Biochemist: The target is a molluscan carbonic anhydrase, with this sequence: MAKRKARSNENGGRDPKSRRGVVSPEEIKPKTTDMHWGYDKENGPQTWGHHYPEANGPRQSPIDIDPSSAKFDVILANNPLVINYQTEHNLNVENNGHSYKADIKEESTISGGPLGSSKYKLVQFHFHWGRDDKCGSEHTLKGKMYPGELHLVHYNAEKYKSFTEAVTQPDGLAVIGVFLKVGTIDHEGFKVLSDNASKVKCKAFKTETGLDLNPNNLLPENVTNYWTYEGSLTTPPCCESVQWIVLKDPISVSPEQIRALRNLCCDENGSKRIIENFRPPLPLGERELRSSFQL

The starting design is a 74-residue minibinder: GESVNDYGLTEEEKEILRRVVAAFGPQIERAFQEDHPDLVRKFRNGELTDEEEDEFLYAVSQLLAELGDVSDFF

In silico complex, binder last:
Amino acid sequence: MAKRKARSNENGGRDPKSRRGVVSPEEIKPKTTDMHWGYDKENGPQTWGHHYPEANGPRQSPIDIDPSSAKFDVILANNPLVINYQTEHNLNVENNGHSYKADIKEESTISGGPLGSSKYKLVQFHFHWGRDDKCGSEHTLKGKMYPGELHLVHYNAEKYKSFTEAVTQPDGLAVIGVFLKVGTIDHEGFKVLSDNASKVKCKAFKTETGLDLNPNNLLPENVTNYWTYEGSLTTPPCCESVQWIVLKDPISVSPEQIRALRNLCCDENGSKRIIENFRPPLPLGERELRSSFQL
Amino acid sequence: GESVNDYGLTEEEKEILRRVVAAFGPQIERAFQEDHPDLVRKFRNGELTDEEEDEFLYAVSQLLAELGDVSDFF
């Protein structure tokens, strides 16, 4: 029935609704924002499991990293993480109402370490932050919160054809986490992000920056030392699909740069800021936490 | 190279879409709620026939094509 309705529509037409997508942020967004997940008391992390069952699962992220409990794994030390990132030309950035996000178009990959020989393809990176410099990271280090955390999100392109295919698979994703600390000097690599944040103040705003960024420029000098464990997305749907790689060394951003993130709004009207967008740590449980380095 | 249904979806593509619907349920339901409330009701209640499911999964695939991919939800 309706065979090829999508094909039999004129070149630009289909069913009046489902086939007439015109690029417009307002036309494709959900209408019930107060029922949407977020970081407020009413829709925040303690409520996510009511609608997203994986949020209640046994391999959730983030965790508190206790370095004394991590098991040094000589295989990780002998087979280091391999990061092959390409320069993104005319970087696109977006406020999705939950975070500040950059979409990746070039073929940037990681392998090695806990990933073995499998290539994982970078698809996006985004940030978590807090109301001040005393909170903001998702992972914690013996209970210490950093002011923020960068997530570089990759999917297993060795096994899966797309992020959509991979996101629900137990070996589907790898995320590199980078702590942000606040210093006095602007971070050069972060500048394209902080300078363009005001252009995407409100939910669903997107912009081309007109500037290039190699995501290597957001990493600390040492990428050899990290902790790794099996976890999840830290936002709904909280799929338990992520090999986490949390770098030991932070990057340092200026107070002005992290304030640029705190000025973003979670609504389309610019009436409510995203002043905290981190999920509190979940139990490691029976999972193994490994380190690539000895203390 | 597997056979496709009347909407051009292989069995593999349908399985991927089912997993996406299971994981992203609330976001997907909201996208269809205003214009297709009967479809959302049948989906919630497990009342879709095989043919209705094929049509629904195709509509989900069109929604995802308009949004890019599900990474836009993070």

Where does it sit?

Structural biologist: Its first helix and C-terminal loop cover a hydrophobic patch formed by target F163, V167, L233 and P237, with H36, Y52, K101 and E165 offering more polar contacts. All structures and binding effects here are computed, and none has been checked by experiment. Each variant is compared with the reference, the best design so far.

Biochemist: What happens with binder swaps E66D and D69L?

Structural biologist: The predicted effect is negative. E66, in helix 3, has no steady target contact, while loop residue D69 grazes target F163 and T164. Leucine might seem suited to that surface, but the variant cannot be placed confidently, so the cause is unclear.

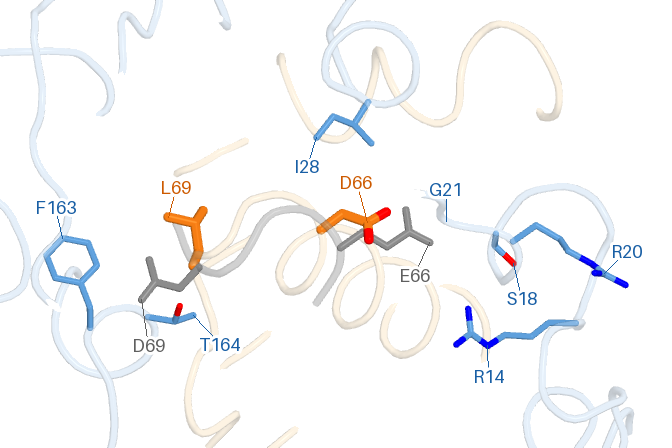
E66D and D69L overlaid on the reference pose near target F163 and T164, with old side chains gray, new ones orange and target residues blue. Each close-up shows one of several predicted models, with close polar atoms joined by dashes; only those that persist from model to model count as bonds in the text.

Biochemist: And P26K with E34R, in helix 1?

Structural biologist: That is expected to be a weaker binder. In the reference, P26 rests against target H51 and Y52, and E34 forms a salt bridge with target K31. The variant has no reliable pose. Lost ring packing or charge repulsion could each be responsible.

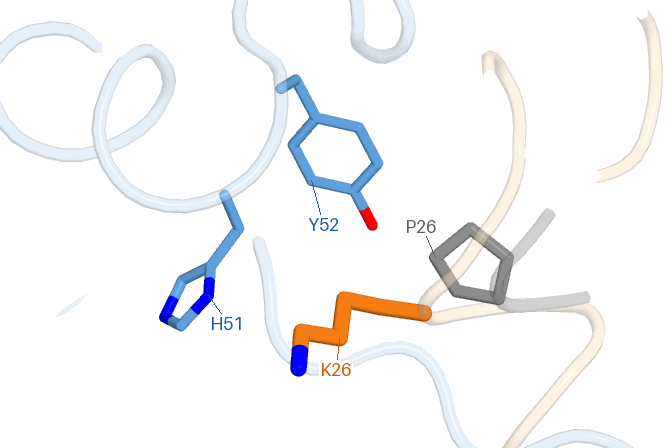
P26K beside target H51 and Y52.

Biochemist: What about F74I, at the C-terminus?

Structural biologist: The predicted effect is positive, and this becomes the reference. Like phenylalanine, isoleucine packs against target F163 and L233, though a backbone hydrogen bond to target N96 disappears. The pose shifts and binder D69 settles against F163, so the smaller, branched side chain may let the loop fit better.

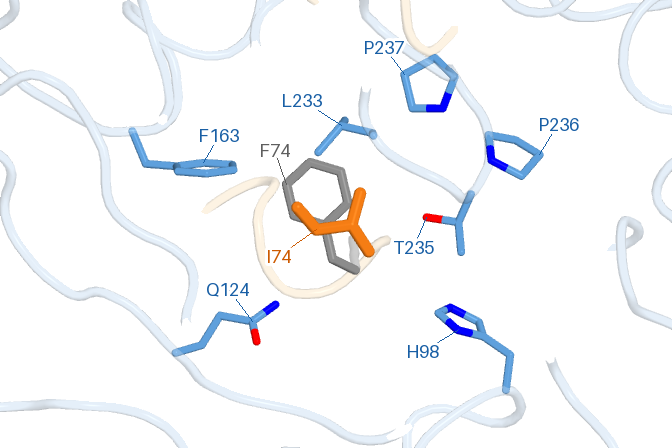
F74I among target F163, L233 and P237.

Biochemist: Does Y58L, in helix 3, matter?

Structural biologist: Predicted binding is about the same, so Y58 stays. The pose moves, but neither side chain steadily touches the target.

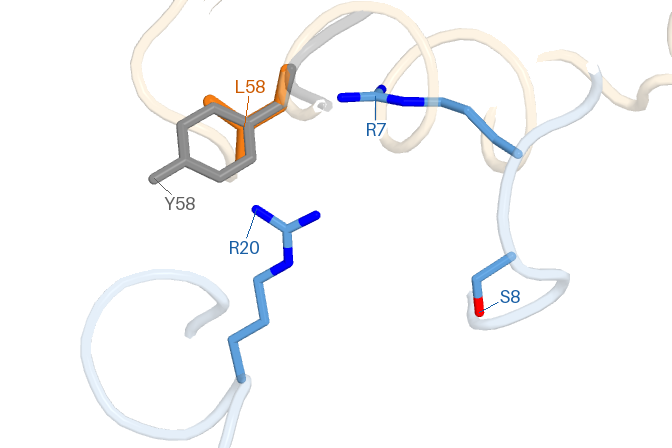
Y58L with target R7, S8 and R20.

Biochemist: How about I16K with E66G?

Structural biologist: This is expected to be a much weaker binder. I16, in helix 1, lies against target T164 and E165, whereas E66 only brushes target K206. Lysine could spoil that packing and glycine could destabilize helix 3, but without a dependable pose both are guesses.

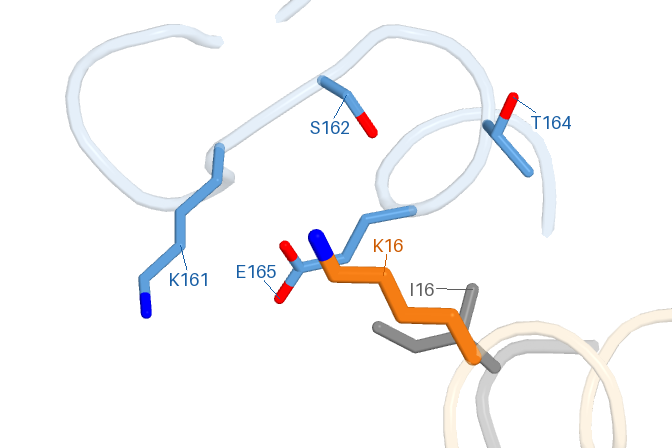
I16K near target T164 and E165.

Biochemist: What do R30E and F32L do in helix 1?

Structural biologist: Their predicted effect is positive, and both are carried forward. R30 packs against target D34 and H36 and forms a salt bridge with D34. In a shifted pose, E30 keeps the H36 packing and hydrogen-bonds to it, while binder Q27 gains a hydrogen bond to target Y52. L32 gives up phenylalanine's contacts with target I28 and P30. The new bonds may outweigh those losses, though neither swap can be credited alone.

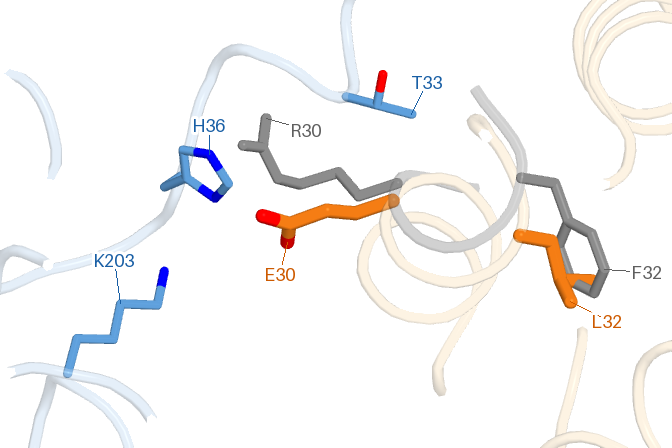
R30E and F32L, with the old binder overlaid on the new pose, near target T33, H36 and K203.

Biochemist: And D72A, in the C-terminal loop?

Structural biologist: It is expected to be a stronger binder and becomes the reference. D72 forms a salt bridge with target K101 but also sits near the target's acidic E94 and D103. Alanine only grazes K101, which now hydrogen-bonds to the backbone of binder S71. Relief from repulsion plausibly outweighs losing the bridge, even though the shift also costs binder V20 its packing against target T164, and E30 its hydrogen bond.

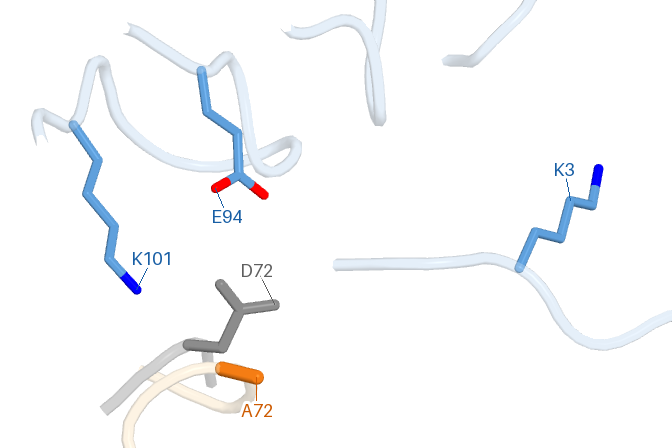
D72A near target E94 and K101.

Biochemist: What does L64R do in helix 3?

Structural biologist: The predicted effect is negative. Leucine just reaches target T164; arginine forms a salt bridge with target E94 but comes close to the target's positive K206. The shifted pose adds contacts elsewhere, including a salt bridge from binder E30 to target K203. Repulsion or the loss of leucine's support for the fold may offset these gains, but the contacts don't settle it.

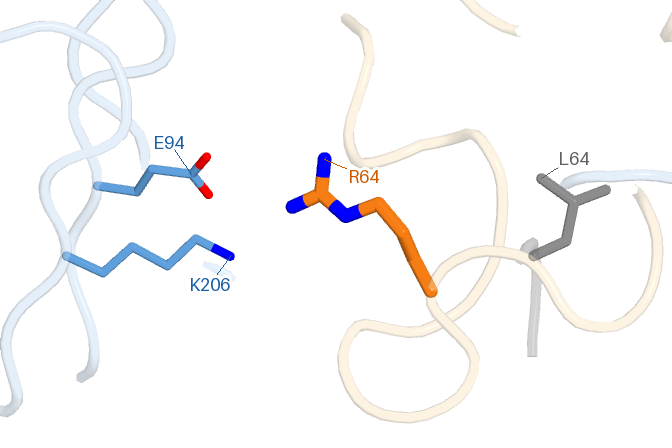
L64R, with the old binder overlaid on the new pose, near target E94 and K206.

Biochemist: How does R44Y with F73I fare?

Structural biologist: The predicted effect is strongly negative. In helix 2, position 44 trades a glancing contact with target T32 for packing against K29. In the loop, position 73 goes from brushing target P236 to brushing K101. The pose shifts, but these modest changes hardly explain so large a drop.

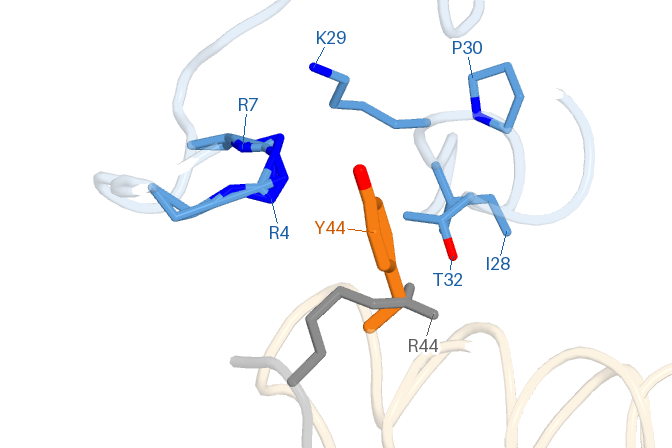
R44Y near target K29, P30 and T32.

Biochemist: And D35E, in helix 1?

Structural biologist: The predicted effect is neutral, so the reference stands. Neither acid holds a target contact, although binder E30 regains its hydrogen bond to target H36.

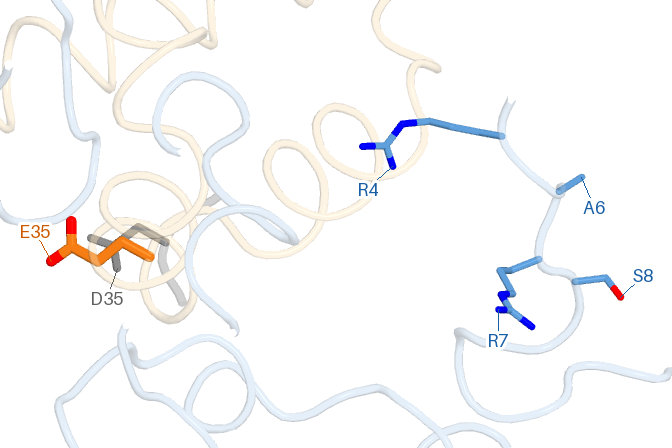
D35E with target R4, A6, R7 and S8.

Biochemist: What about R44E with D69S?

Structural biologist: Binding is expected to stay about level, and neither is kept. Glutamate loses the light touch on target T32, and serine only skims target F163 and T164, where aspartate packs against F163. Binder E30 again bonds to target H36, with no evident net benefit.

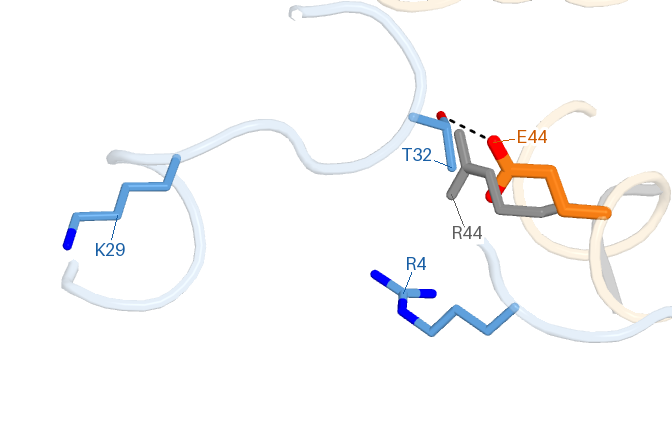
R44E with target R4, K29 and T32.

Biochemist: And E29R with R44M?

Structural biologist: No real change is predicted, and the reference stays. E29, in helix 1, and R44 both graze target T32, and their replacements make no lasting contact. Binder R19 gains packing against target T168. The T32 contacts appear dispensable.

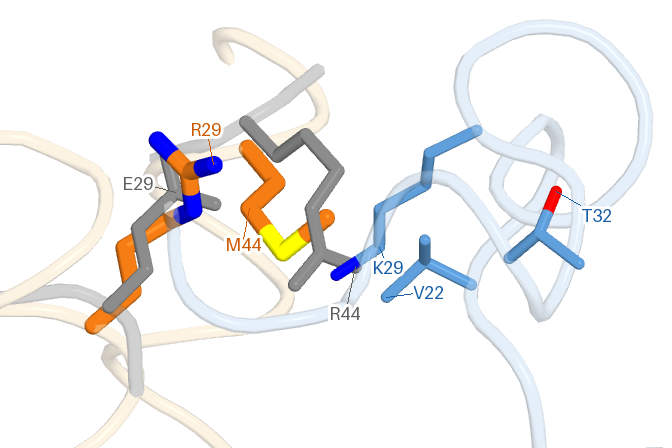
R44M and E29R with target V22, K29 and T32.

Biochemist: What does E66D do alone?

Structural biologist: Its predicted effect is neutral, and it is not kept. Neither residue engages the target. That points to D69L as the likelier problem in the earlier pair, although the reference has since changed.

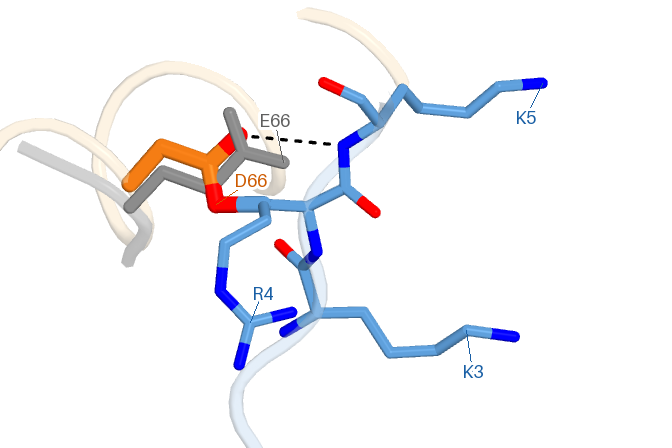
E66D with target K3, R4 and K5.

Biochemist: How about Q27M in helix 1 with V70P in the loop?

Structural biologist: That variant is expected to be a stronger binder and becomes the reference. Methionine gives up glutamine's hydrogen bond to target Y52 but packs against both Y52 and P236. Proline keeps valine's packing against target F163 and T164, losing the V167 contact and a backbone hydrogen bond to T164. As the pose shifts, binder V20 meets T164, binder S71 gains a backbone hydrogen bond to target Q124, and binder I74 leaves F163. Methionine may suit those two rings and proline may stiffen the loop, but their contributions cannot be separated.

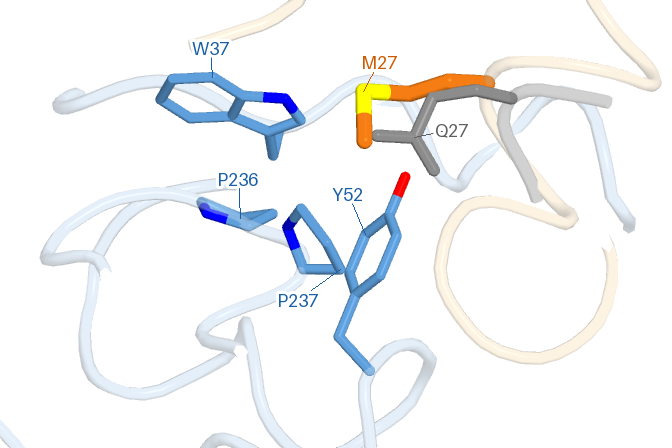
Q27M among target W37, Y52, P236 and P237.

Biochemist: And E12D with E34N, in helix 1?

Structural biologist: Predicted binding is essentially unchanged, so neither is adopted. The shorter D12 avoids the like-charge approach of E12 to target E165, with no apparent gain. Position 34 has no steady contact here, before or after.

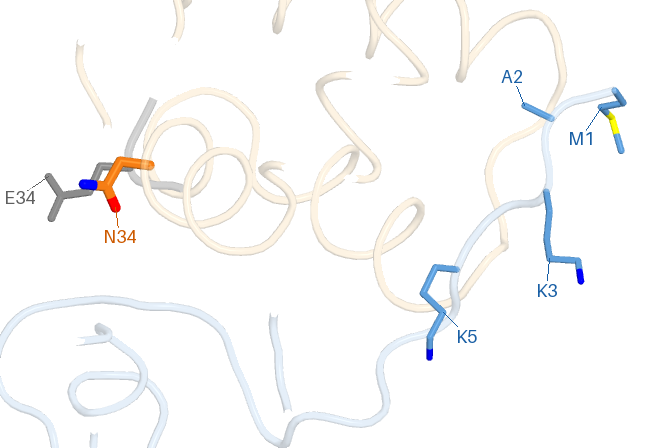
E34N with target M1, A2, K3 and K5.

Biochemist: Which design comes out best overall?

Structural biologist: The one carrying Q27M, R30E, F32L, V70P, D72A and F74I. It is expected to be a much stronger binder than the start, and its interface is modelled with confidence: GESVNDYGLTEEEKEILRRVVAAFGPMIEEALQEDHPDLVRKFRNGELTDEEEDEFLYAVSQLLAELGDPSAFI

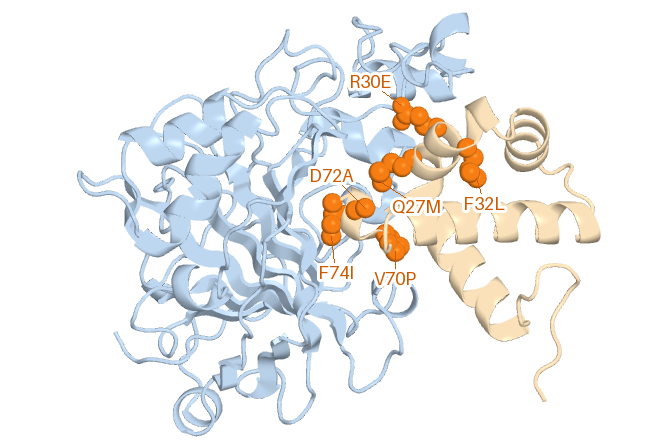
The final complex, with the target pale blue, the binder pale orange and side chains that differ from the start as orange spheres.

Biochemist: So what does this target want from a binder?

Structural biologist: The predictions favor a nonpolar face on helix 1. Binder I16 and V20 pack around target T164, A23 and F24 against target P237, and P26 and M27 against target Y52, with methionine also reaching P236.

In the C-terminal loop, they favor binder D69, P70 and S71 against target F163, a small, uncharged residue at 72 in place of an acid near target E94 and D103, and isoleucine over phenylalanine at 74, against target L233. Backbone hydrogen bonds tie this loop to target N96, H98, K101 and Q124.

They disfavor arginine at binder position 64, despite its salt bridge. The pairs I16K with E66G and R44Y with F73I fare worst, and P26K with E34R and E66D with D69L are also best avoided, though blame within each pair is uncertain. Swaps at binder positions away from the interface, such as 35 and 58, make little predicted difference.